Biochemist: How does a helical minibinder grip a surface where acidic side chains crowd around a few exposed aromatic and aliphatic ones? That is the problem at this site on a bacterial protein containing a HicB-like antitoxin domain.

Target: MKQFNLPIIIEQDKDGYFVSCPQLSGCYSQGESYEEAVENIKDAITLHLQDKIANKEELTDYKPVSISTVNIVLGK

Starting binder: SEEEKERAERILKQLKRLMKRLKKIKRRVKSGRDLSDLAELFRRLQTMRESFRELVRMVDDPDVIREMEKEIEEIDEVIDEVKEKMEEIRNQ

Backbone model:
């Protein structure tokens, strides 16, 4: 049994929640609630990891990912 | 096998969720007049298109693949509609 820890990014808009896993190409999902969206992206991640195993690609467990904010001041 | 059955079930659930979302976005595109809102919808459509394409690669059933490719074509049509609306608004 293997365990994987991957980062996700959750966005909320007028239609609900959009979720992505930035370390897996094309790995997106959505939900009407935060909890549903998290469950759905777990399913999507599982599919992407299973696809990599089937294609004998290397699996990614954890990468250093930082999310930060910066202060920008525009004068003119 | 049981794992293959569970995998197929997960794919179908993800596809159904994306198709429901596409219906909502199509309605917002038809009524949209704000460039910021249309730009957001454009980004969502491209994300959905990418997700559909990745799911198609995981599917083994040719009938399901054919249906999914029709949905991708529909997404492309809506993307074109959004682009045209945004260009029309910019040229006012």
């Amino acid at each position: 049994m293997k365990q994987f820890n991957l980062p996700i990014i959750i966005e909320q808009d007028k239609d609900g929640y959009f979720v992505s896993c930035p370390q897996l190409s094309g790995c997106y999902s959505q939900g009407e609630s935060y909890e549903e969206a998290v469950e759905n992206i777990k399913d999507a991640i599982t599919l992407h990891l299973q696809d990599k195993i089937a294609n004998k690609e290397e699996l990614t467990d954890y990468k250093p990912v930082s999310i930060s904010t910066v202060n920008i001041v525009l004068g003119k | 096998s049981e794992e293959e059955k569970e995998r197929a079930e997960r794919i179908l659930k993800q596809l159904k969720r994306l198709m429901k979302r596409l219906k909502k976005i199509k309605r917002r595109v038809k009524s949209g007049r704000d460039l910021s809102d249309l730009a957001e919808l454009f980004r969502r459509l491209q994300t959905m298109r990418e997700s559909f394409r990745e799911l198609v690669r995981m599917v083994d059933d040719p009938d399901v693949i054919r249906e999914m490719e029709k949905e991708i074509e529909e997404i492309d049509e809506v993307i074109d509609e959004v682009k045209e609306k945004m260009e029309e608004i910019r040229n006012q």

Structural biologist: All the structures and outcomes here are computed, not measured. The binder's first two helices face the site. Each mutant is compared with the template, meaning the best design so far, and every swap is in the binder.

Biochemist: Take D37S/S51E/E54Q. D37 pairs with target K14, S51 rests against target Y28, and E54 against target H48.

Structural biologist: Affinity is expected to stay about the same. S37 gives up the salt bridge, E51 still meets Y28, and Q54 adds a contact with target G26. Gains and losses may cancel, and the template stays.

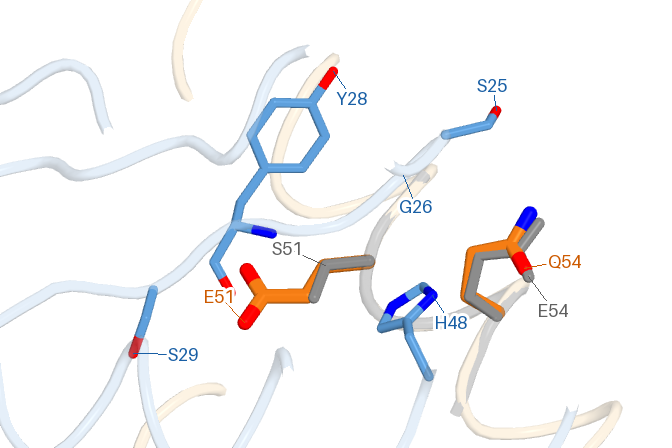
E54Q and S51E near target G26, Y28 and H48, with old side chains gray, new ones orange and target residues blue. Only one of the repeated predictions is pictured each time, with dashes for its possible hydrogen bonds; the discussion ignores those that don't recur across predictions.

Biochemist: What about I11L/R21Y in the first helix? I11 touches target L47, while R21 pairs with target D13 and lies against F18 and Q30.

Structural biologist: This is expected to enhance affinity greatly, and it becomes the template. L11 keeps the L47 contact. Y21 hydrogen-bonds to D13 and covers target D15, F18 and Q30. Tyrosine plausibly suits this spot by offering a ring for packing and a hydroxyl for the acid, though the two swaps share the credit.

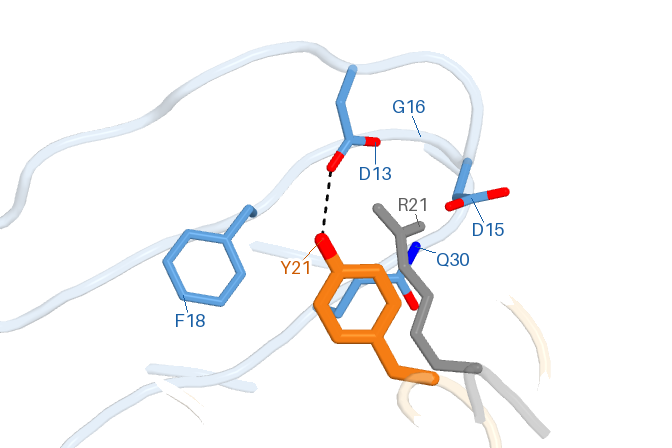
R21Y beside target D13, D15, F18 and Q30.

Biochemist: And R17I/E74K? R17 hydrogen-bonds to target N40 and pairs with D43. E74, in the third helix, has no lasting target contact.

Structural biologist: No real change is predicted, so neither is kept. I17 lies against target Q30 and N40, and K74 stays clear. Binder K13 picks up target D43, perhaps compensating for the missing arginine.

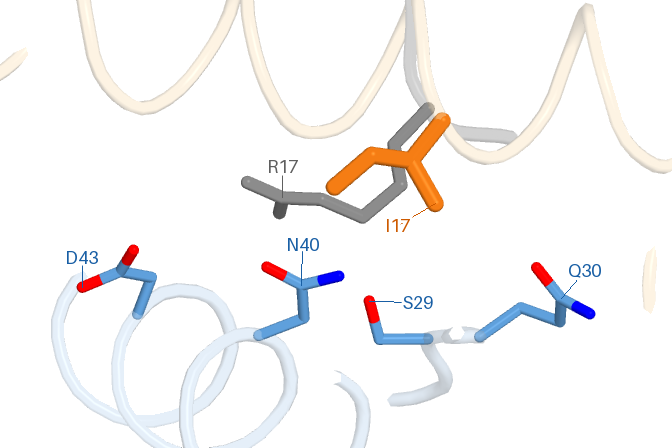
R17I among target Q30, N40 and D43.

Biochemist: In this template, S51 hydrogen-bonds to the backbone of target G26. What does S51A do?

Structural biologist: It is expected to enhance affinity, and is carried forward. A51 only grazes target G26 and Y28, so the contacts don't explain the gain. Alanine's preference for helices, or the lower cost of shedding water, could contribute.

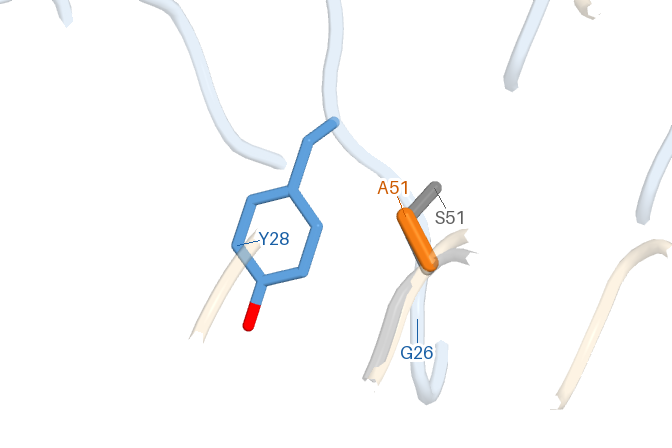
S51A next to target G26 and Y28.

Biochemist: How does R17A fare, replacing the arginine that binds target N40 and D43?

Structural biologist: A large drop in affinity is expected. A17 hardly reaches target Q30 and N40, and although binder K13 again takes up D43, binder R7 and R10 let go of target Q50. A methyl group probably leaves unfilled the space that arginine or isoleucine occupies.

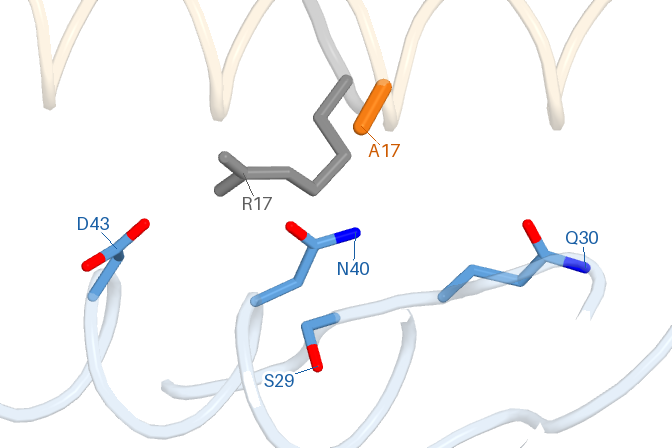
R17A facing target Q30, N40 and D43.

Biochemist: Consider Y21F/E40N. Y21 hydrogen-bonds to target D13 and touches D15, F18 and Q30, while E40 sits near the like charge of D13.

Structural biologist: The pair is expected to reduce affinity. F21 keeps F18 and Q30 but loses D13 and D15. Binder N40 now hydrogen-bonds to D13, yet that is not enough. The tyrosine hydroxyl may matter, although it isn't removed in isolation.

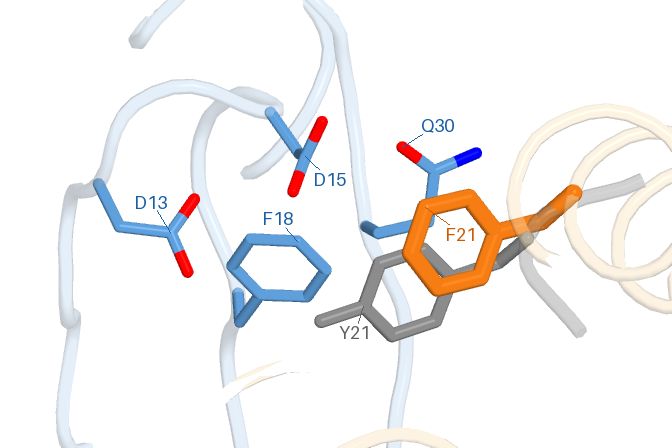
Y21F near target D13, D15, F18 and Q30.

Biochemist: What of R17L/R57M? R17 binds target N40 and D43, and R57 forms a salt bridge with target D51.

Structural biologist: Lower affinity is predicted. L17 touches target Q30 and N40 much as isoleucine does, while M57 finds no partner. Both salt bridges disappear, so the cost could lie at either position.

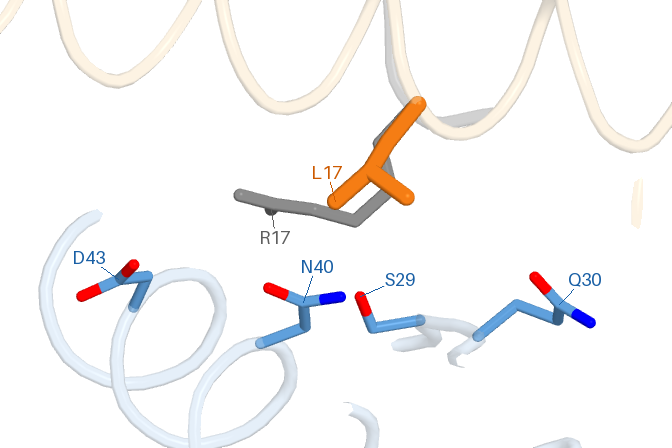
R17L by target Q30, N40 and D43.

Biochemist: Then there is Q14L/R44Y. Q14 hydrogen-bonds to the backbone of target Y28 and touches L47. R44 pairs with target E11 and D13 and lies against F18.

Structural biologist: These swaps are expected to reduce affinity sharply. The mutant has no reliably predicted binding position, so its contacts can't be read. Leucine cannot supply glutamine's hydrogen bond, nor tyrosine arginine's charge, and either loss might be responsible.

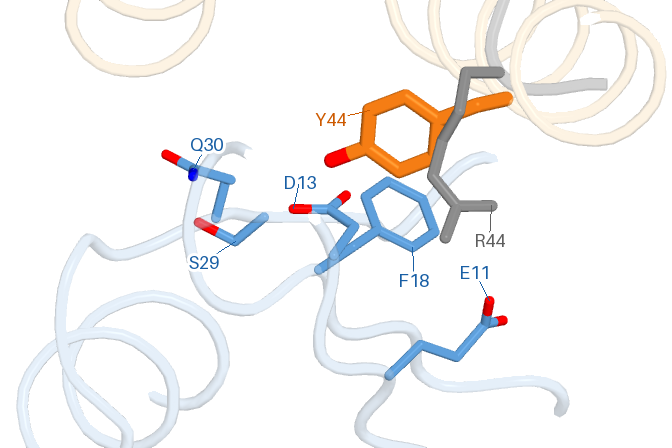
R44Y, with the mutant laid onto the earlier design's pose, near target E11, D13 and F18.

Biochemist: How about R17I/L41K/T47A? R17 still binds target N40 and D43, L41 has no stable target contact, and T47 lies against target F18 and Y28.

Structural biologist: Together they are expected to enhance affinity, giving a new template. I17 settles against target Q30 and N40, A47 keeps both aromatic contacts, and K41 has no regular partner. Binder K13 takes over target D43, and binder Q14 switches its hydrogen bonding to target S29 and the N40 backbone. R17I makes little difference alongside E74K, so the gain may come from alanine's fit, the added positive charge near an acidic surface, or the combination.

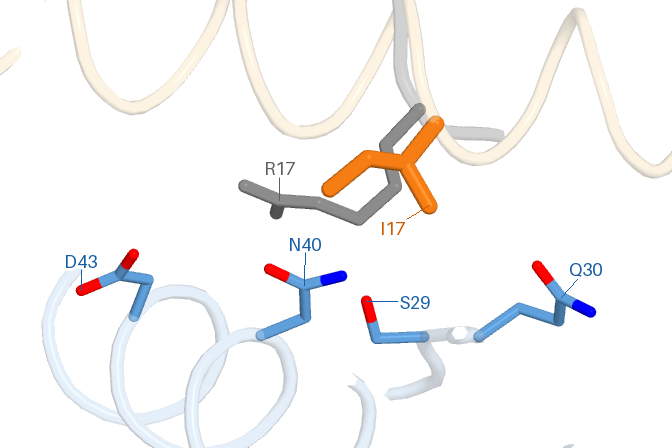
R17I with target S29, Q30, N40 and D43.

Biochemist: What happens with D37E/L55Y/V59T? D37 pairs with target K14, L55 just brushes target L47 and H48, and V59 holds no target contact.

Structural biologist: Expected affinity falls steeply. E37 ends up near the like charges of target D13 and D15, and T59 stays unengaged. Y55 presses against target L47, H48 and D51 and hydrogen-bonds to H48, but binder Y21 loses its bond to D13. Repulsion and added bulk are both suspects.

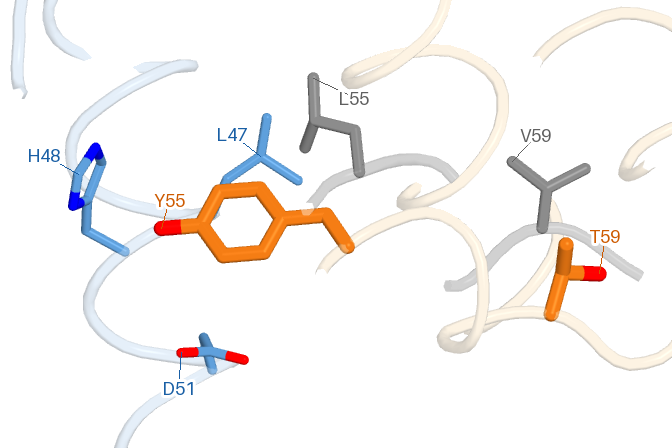
L55Y and V59T near target L47, H48 and D51, with the old binder laid onto the new pose.

Biochemist: And L55Y alone, given leucine's light touch on target L47 and H48?

Structural biologist: By itself it is expected to reduce affinity greatly. Y55 makes the same new contacts, but the binder shifts, and its Y21 and R44 both release target D13. The ring seems too large for the original arrangement, so a local gain costs interactions across the site.

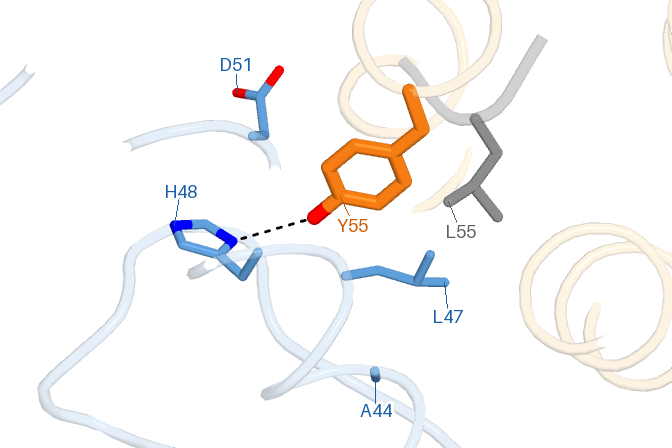
L55Y against target L47, H48 and D51, with the old binder laid onto the new pose.

Biochemist: What about E3A/L55Y/I89V? Neither E3 nor I89 has a lasting target contact, and L55 skims target L47 and H48.

Structural biologist: Much weaker binding is predicted. A3 and V89 remain unengaged, while Y55 hydrogen-bonds to the backbone of target Y28 and touches A44 and L47. The binder moves, and its R10 leaves target D43 and T46 for E39. The tyrosine probably displaces it here too.

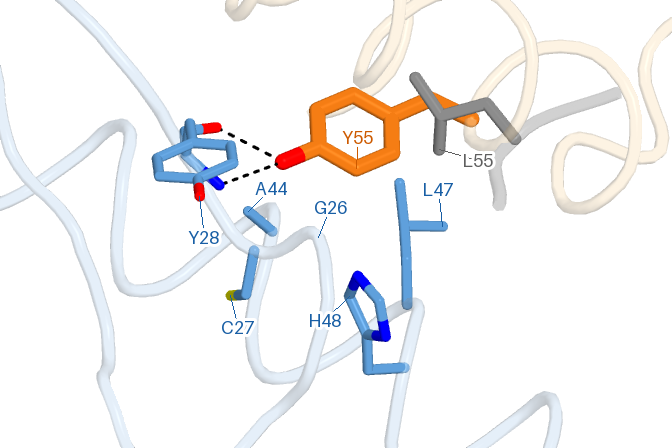
L55Y among target Y28, A44 and L47.

Biochemist: Take Y21I/L55A. Y21 bonds to target D13 and covers F18 and Q30, and L55 lightly contacts target L47 and H48.

Structural biologist: A reduction in affinity is expected. I21 retains F18 and Q30 but cannot bond to D13, A55 only grazes target D51, and the binder shifts. That fits a role for the tyrosine hydroxyl, though shrinking position 55 may also cost something.

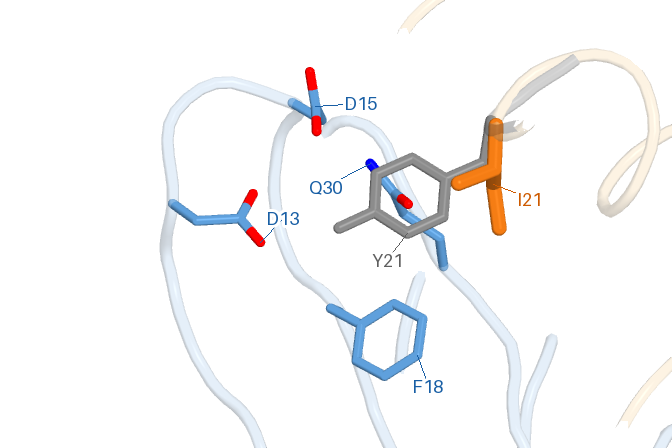
Y21I beside target D13, F18 and Q30.

Biochemist: How does R7N/L55Y compare? R7 rests against target Q50, and L55 is at the fringe of target L47 and H48.

Structural biologist: It is expected to reduce affinity relative to the template. N7 touches target L47 and Q50. Y55 meets target L47, H48 and D51, and binder Y21 again loses target D13. The drop is smaller than for L55Y alone, so asparagine may help accommodate the ring.

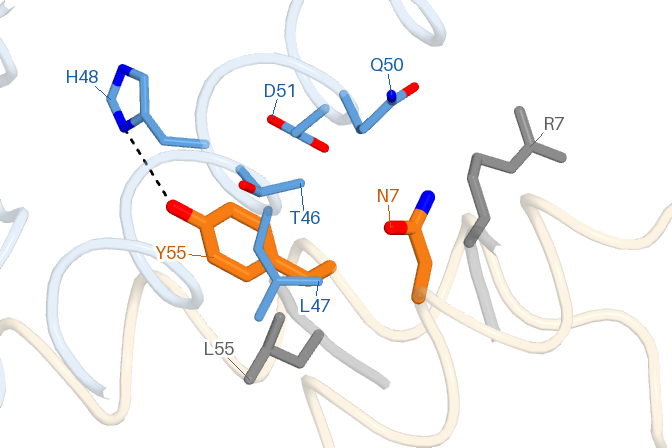
L55Y and R7N around target L47, H48, Q50 and D51, with the old binder laid onto the new pose.

Biochemist: And L11R/K13L/D37N? L11 lies against target L47, while K13 and D37 pair with target D43 and K14, respectively.

Structural biologist: The prediction is a large loss of affinity. R11 trades the L47 contact for a salt bridge with target D51, and L13 and N37 lose their partners. One new ion pair apparently cannot repay the lost hydrophobic contact and charge pairing, though the shares are unknown.

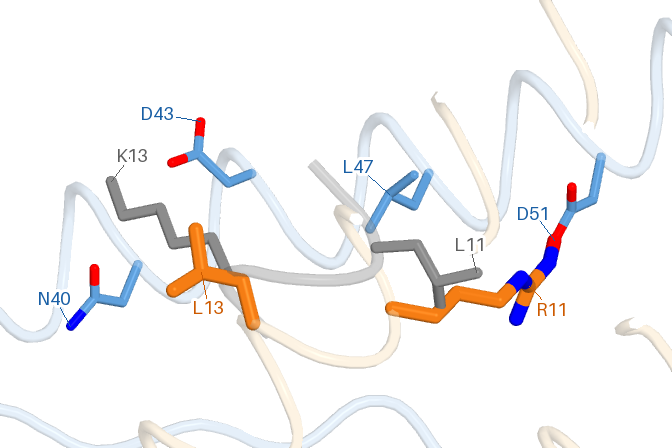
L11R and K13L near target D43, L47 and D51.

Biochemist: What does I17F/E50V do? I17 touches target Q30 and N40, and E50 both hydrogen-bonds to and leans on target Y28.

Structural biologist: It is expected to reduce affinity substantially. F17 keeps only N40, and V50 leaves Y28, just brushing target G26. Binder A47 and M48 also come off target F18. A poorly fitting ring, the lost hydrogen bond or both could loosen the aromatic patch.

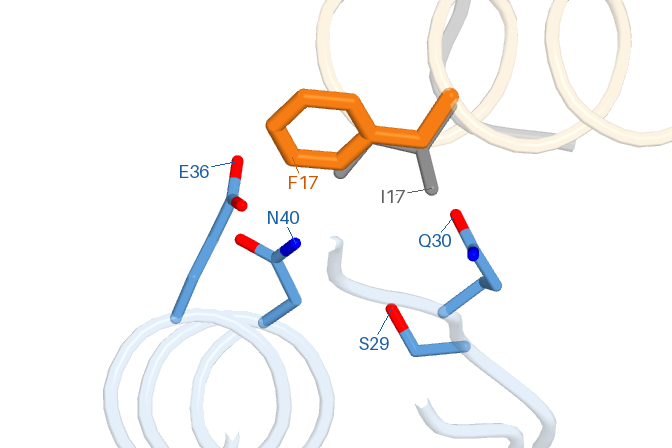
I17F by target Q30 and N40.

Biochemist: Consider K13L/L55Y/M68L. K13 pairs with target D43, L55 grazes target L47 and H48, and M68 has no stable target contact.

Structural biologist: Here too, expected affinity is far lower. L13 hardly touches D43, L68 stays unengaged, and Y55 meets target L47, H48 and D51. The binder shifts and its Y21 loses target D13, as with L55Y alone, so the tyrosine could account for the result.

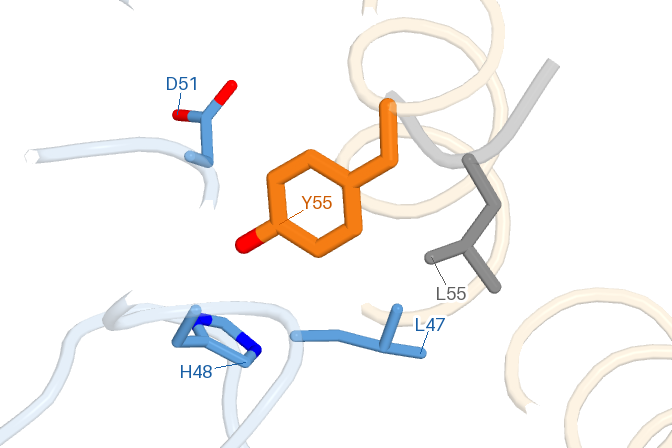
L55Y facing target L47, H48 and D51, with the old binder laid onto the new pose.

Biochemist: What about I79M, in the third helix, where isoleucine holds no target contact?

Structural biologist: Affinity is expected to be essentially unchanged, and the template stays. M79 is also away from the target, which probably explains the indifference.

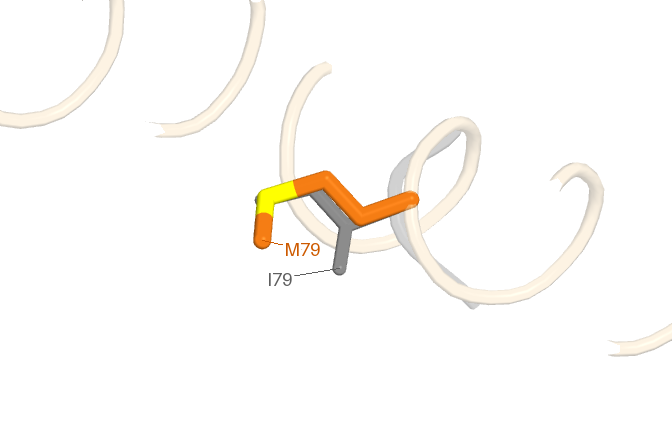
I79M, with no target residue close enough to be drawn.

Biochemist: And K20Y/A47F? K20 pairs with target E32, and A47 sits against target F18 and Y28.

Structural biologist: These are expected to reduce affinity. Y20 replaces the salt bridge with a hydrogen bond to E32, F47 touches Y28 but not F18, and binder Y21 loses target D13. Phenylalanine may overfill a space that accepts alanine or threonine, though the lost charge could matter too.

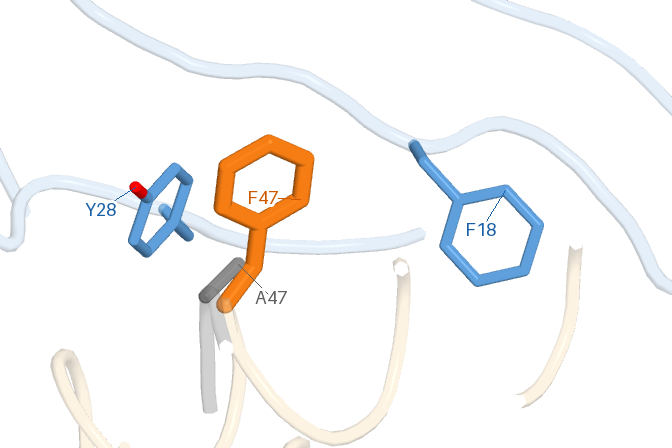
A47F next to target F18 and Y28.

Biochemist: Which design comes out best overall?

Structural biologist: The template carrying I11L/R17I/R21Y/L41K/T47A/S51A. Its modelled interface is confident, and its expected affinity is far above that of the start.

Final binder: SEEEKERAERLLKQLKILMKYLKKIKRRVKSGRDLSDLAEKFRRLQAMREAFRELVRMVDDPDVIREMEKEIEEIDEVIDEVKEKMEEIRNQ

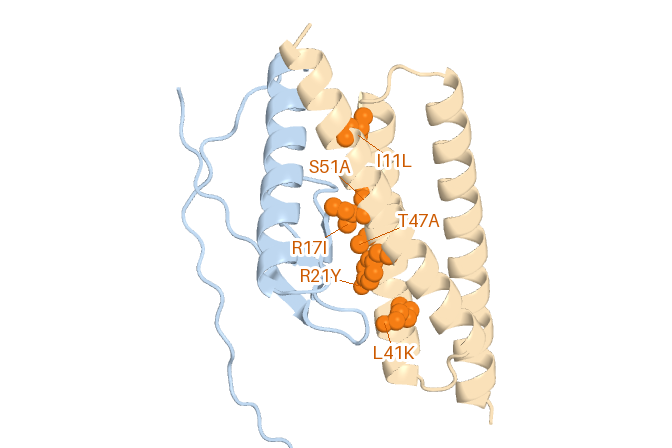
The whole final complex, with the target pale blue, the binder pale orange and the side chains that differ from the start as orange spheres.

Biochemist: So what does this target want from a binder?

Structural biologist: The predictions favor closely fitted packing bordered by complementary charges. In the binder's first helix, that means leucine at 11 against target L47, glutamine at 14 bonding to target S29 and the N40 backbone, isoleucine at 17 against target Q30 and N40, and tyrosine at 21 covering target F18 while reaching D13. In the second, they favor alanine at 47 and 51 beside target Y28, glutamate at 50 bonding to it, and leucine at 55, with M58 against target L47, H48 and D51.

Around these, binder R10 and K13 pair with target D43, K20 and K24 with E32, R28 with D15, R44 with E11 and D13, and R57 with D51. Most of these preferences rest on combined swaps or modelled contacts alone. The clearest things to avoid are alanine at 17 and tyrosine at 55. More tentatively, the predictions disfavor rings at 17 or 47, a charge at 11, and any change that pulls the binder away from target D13.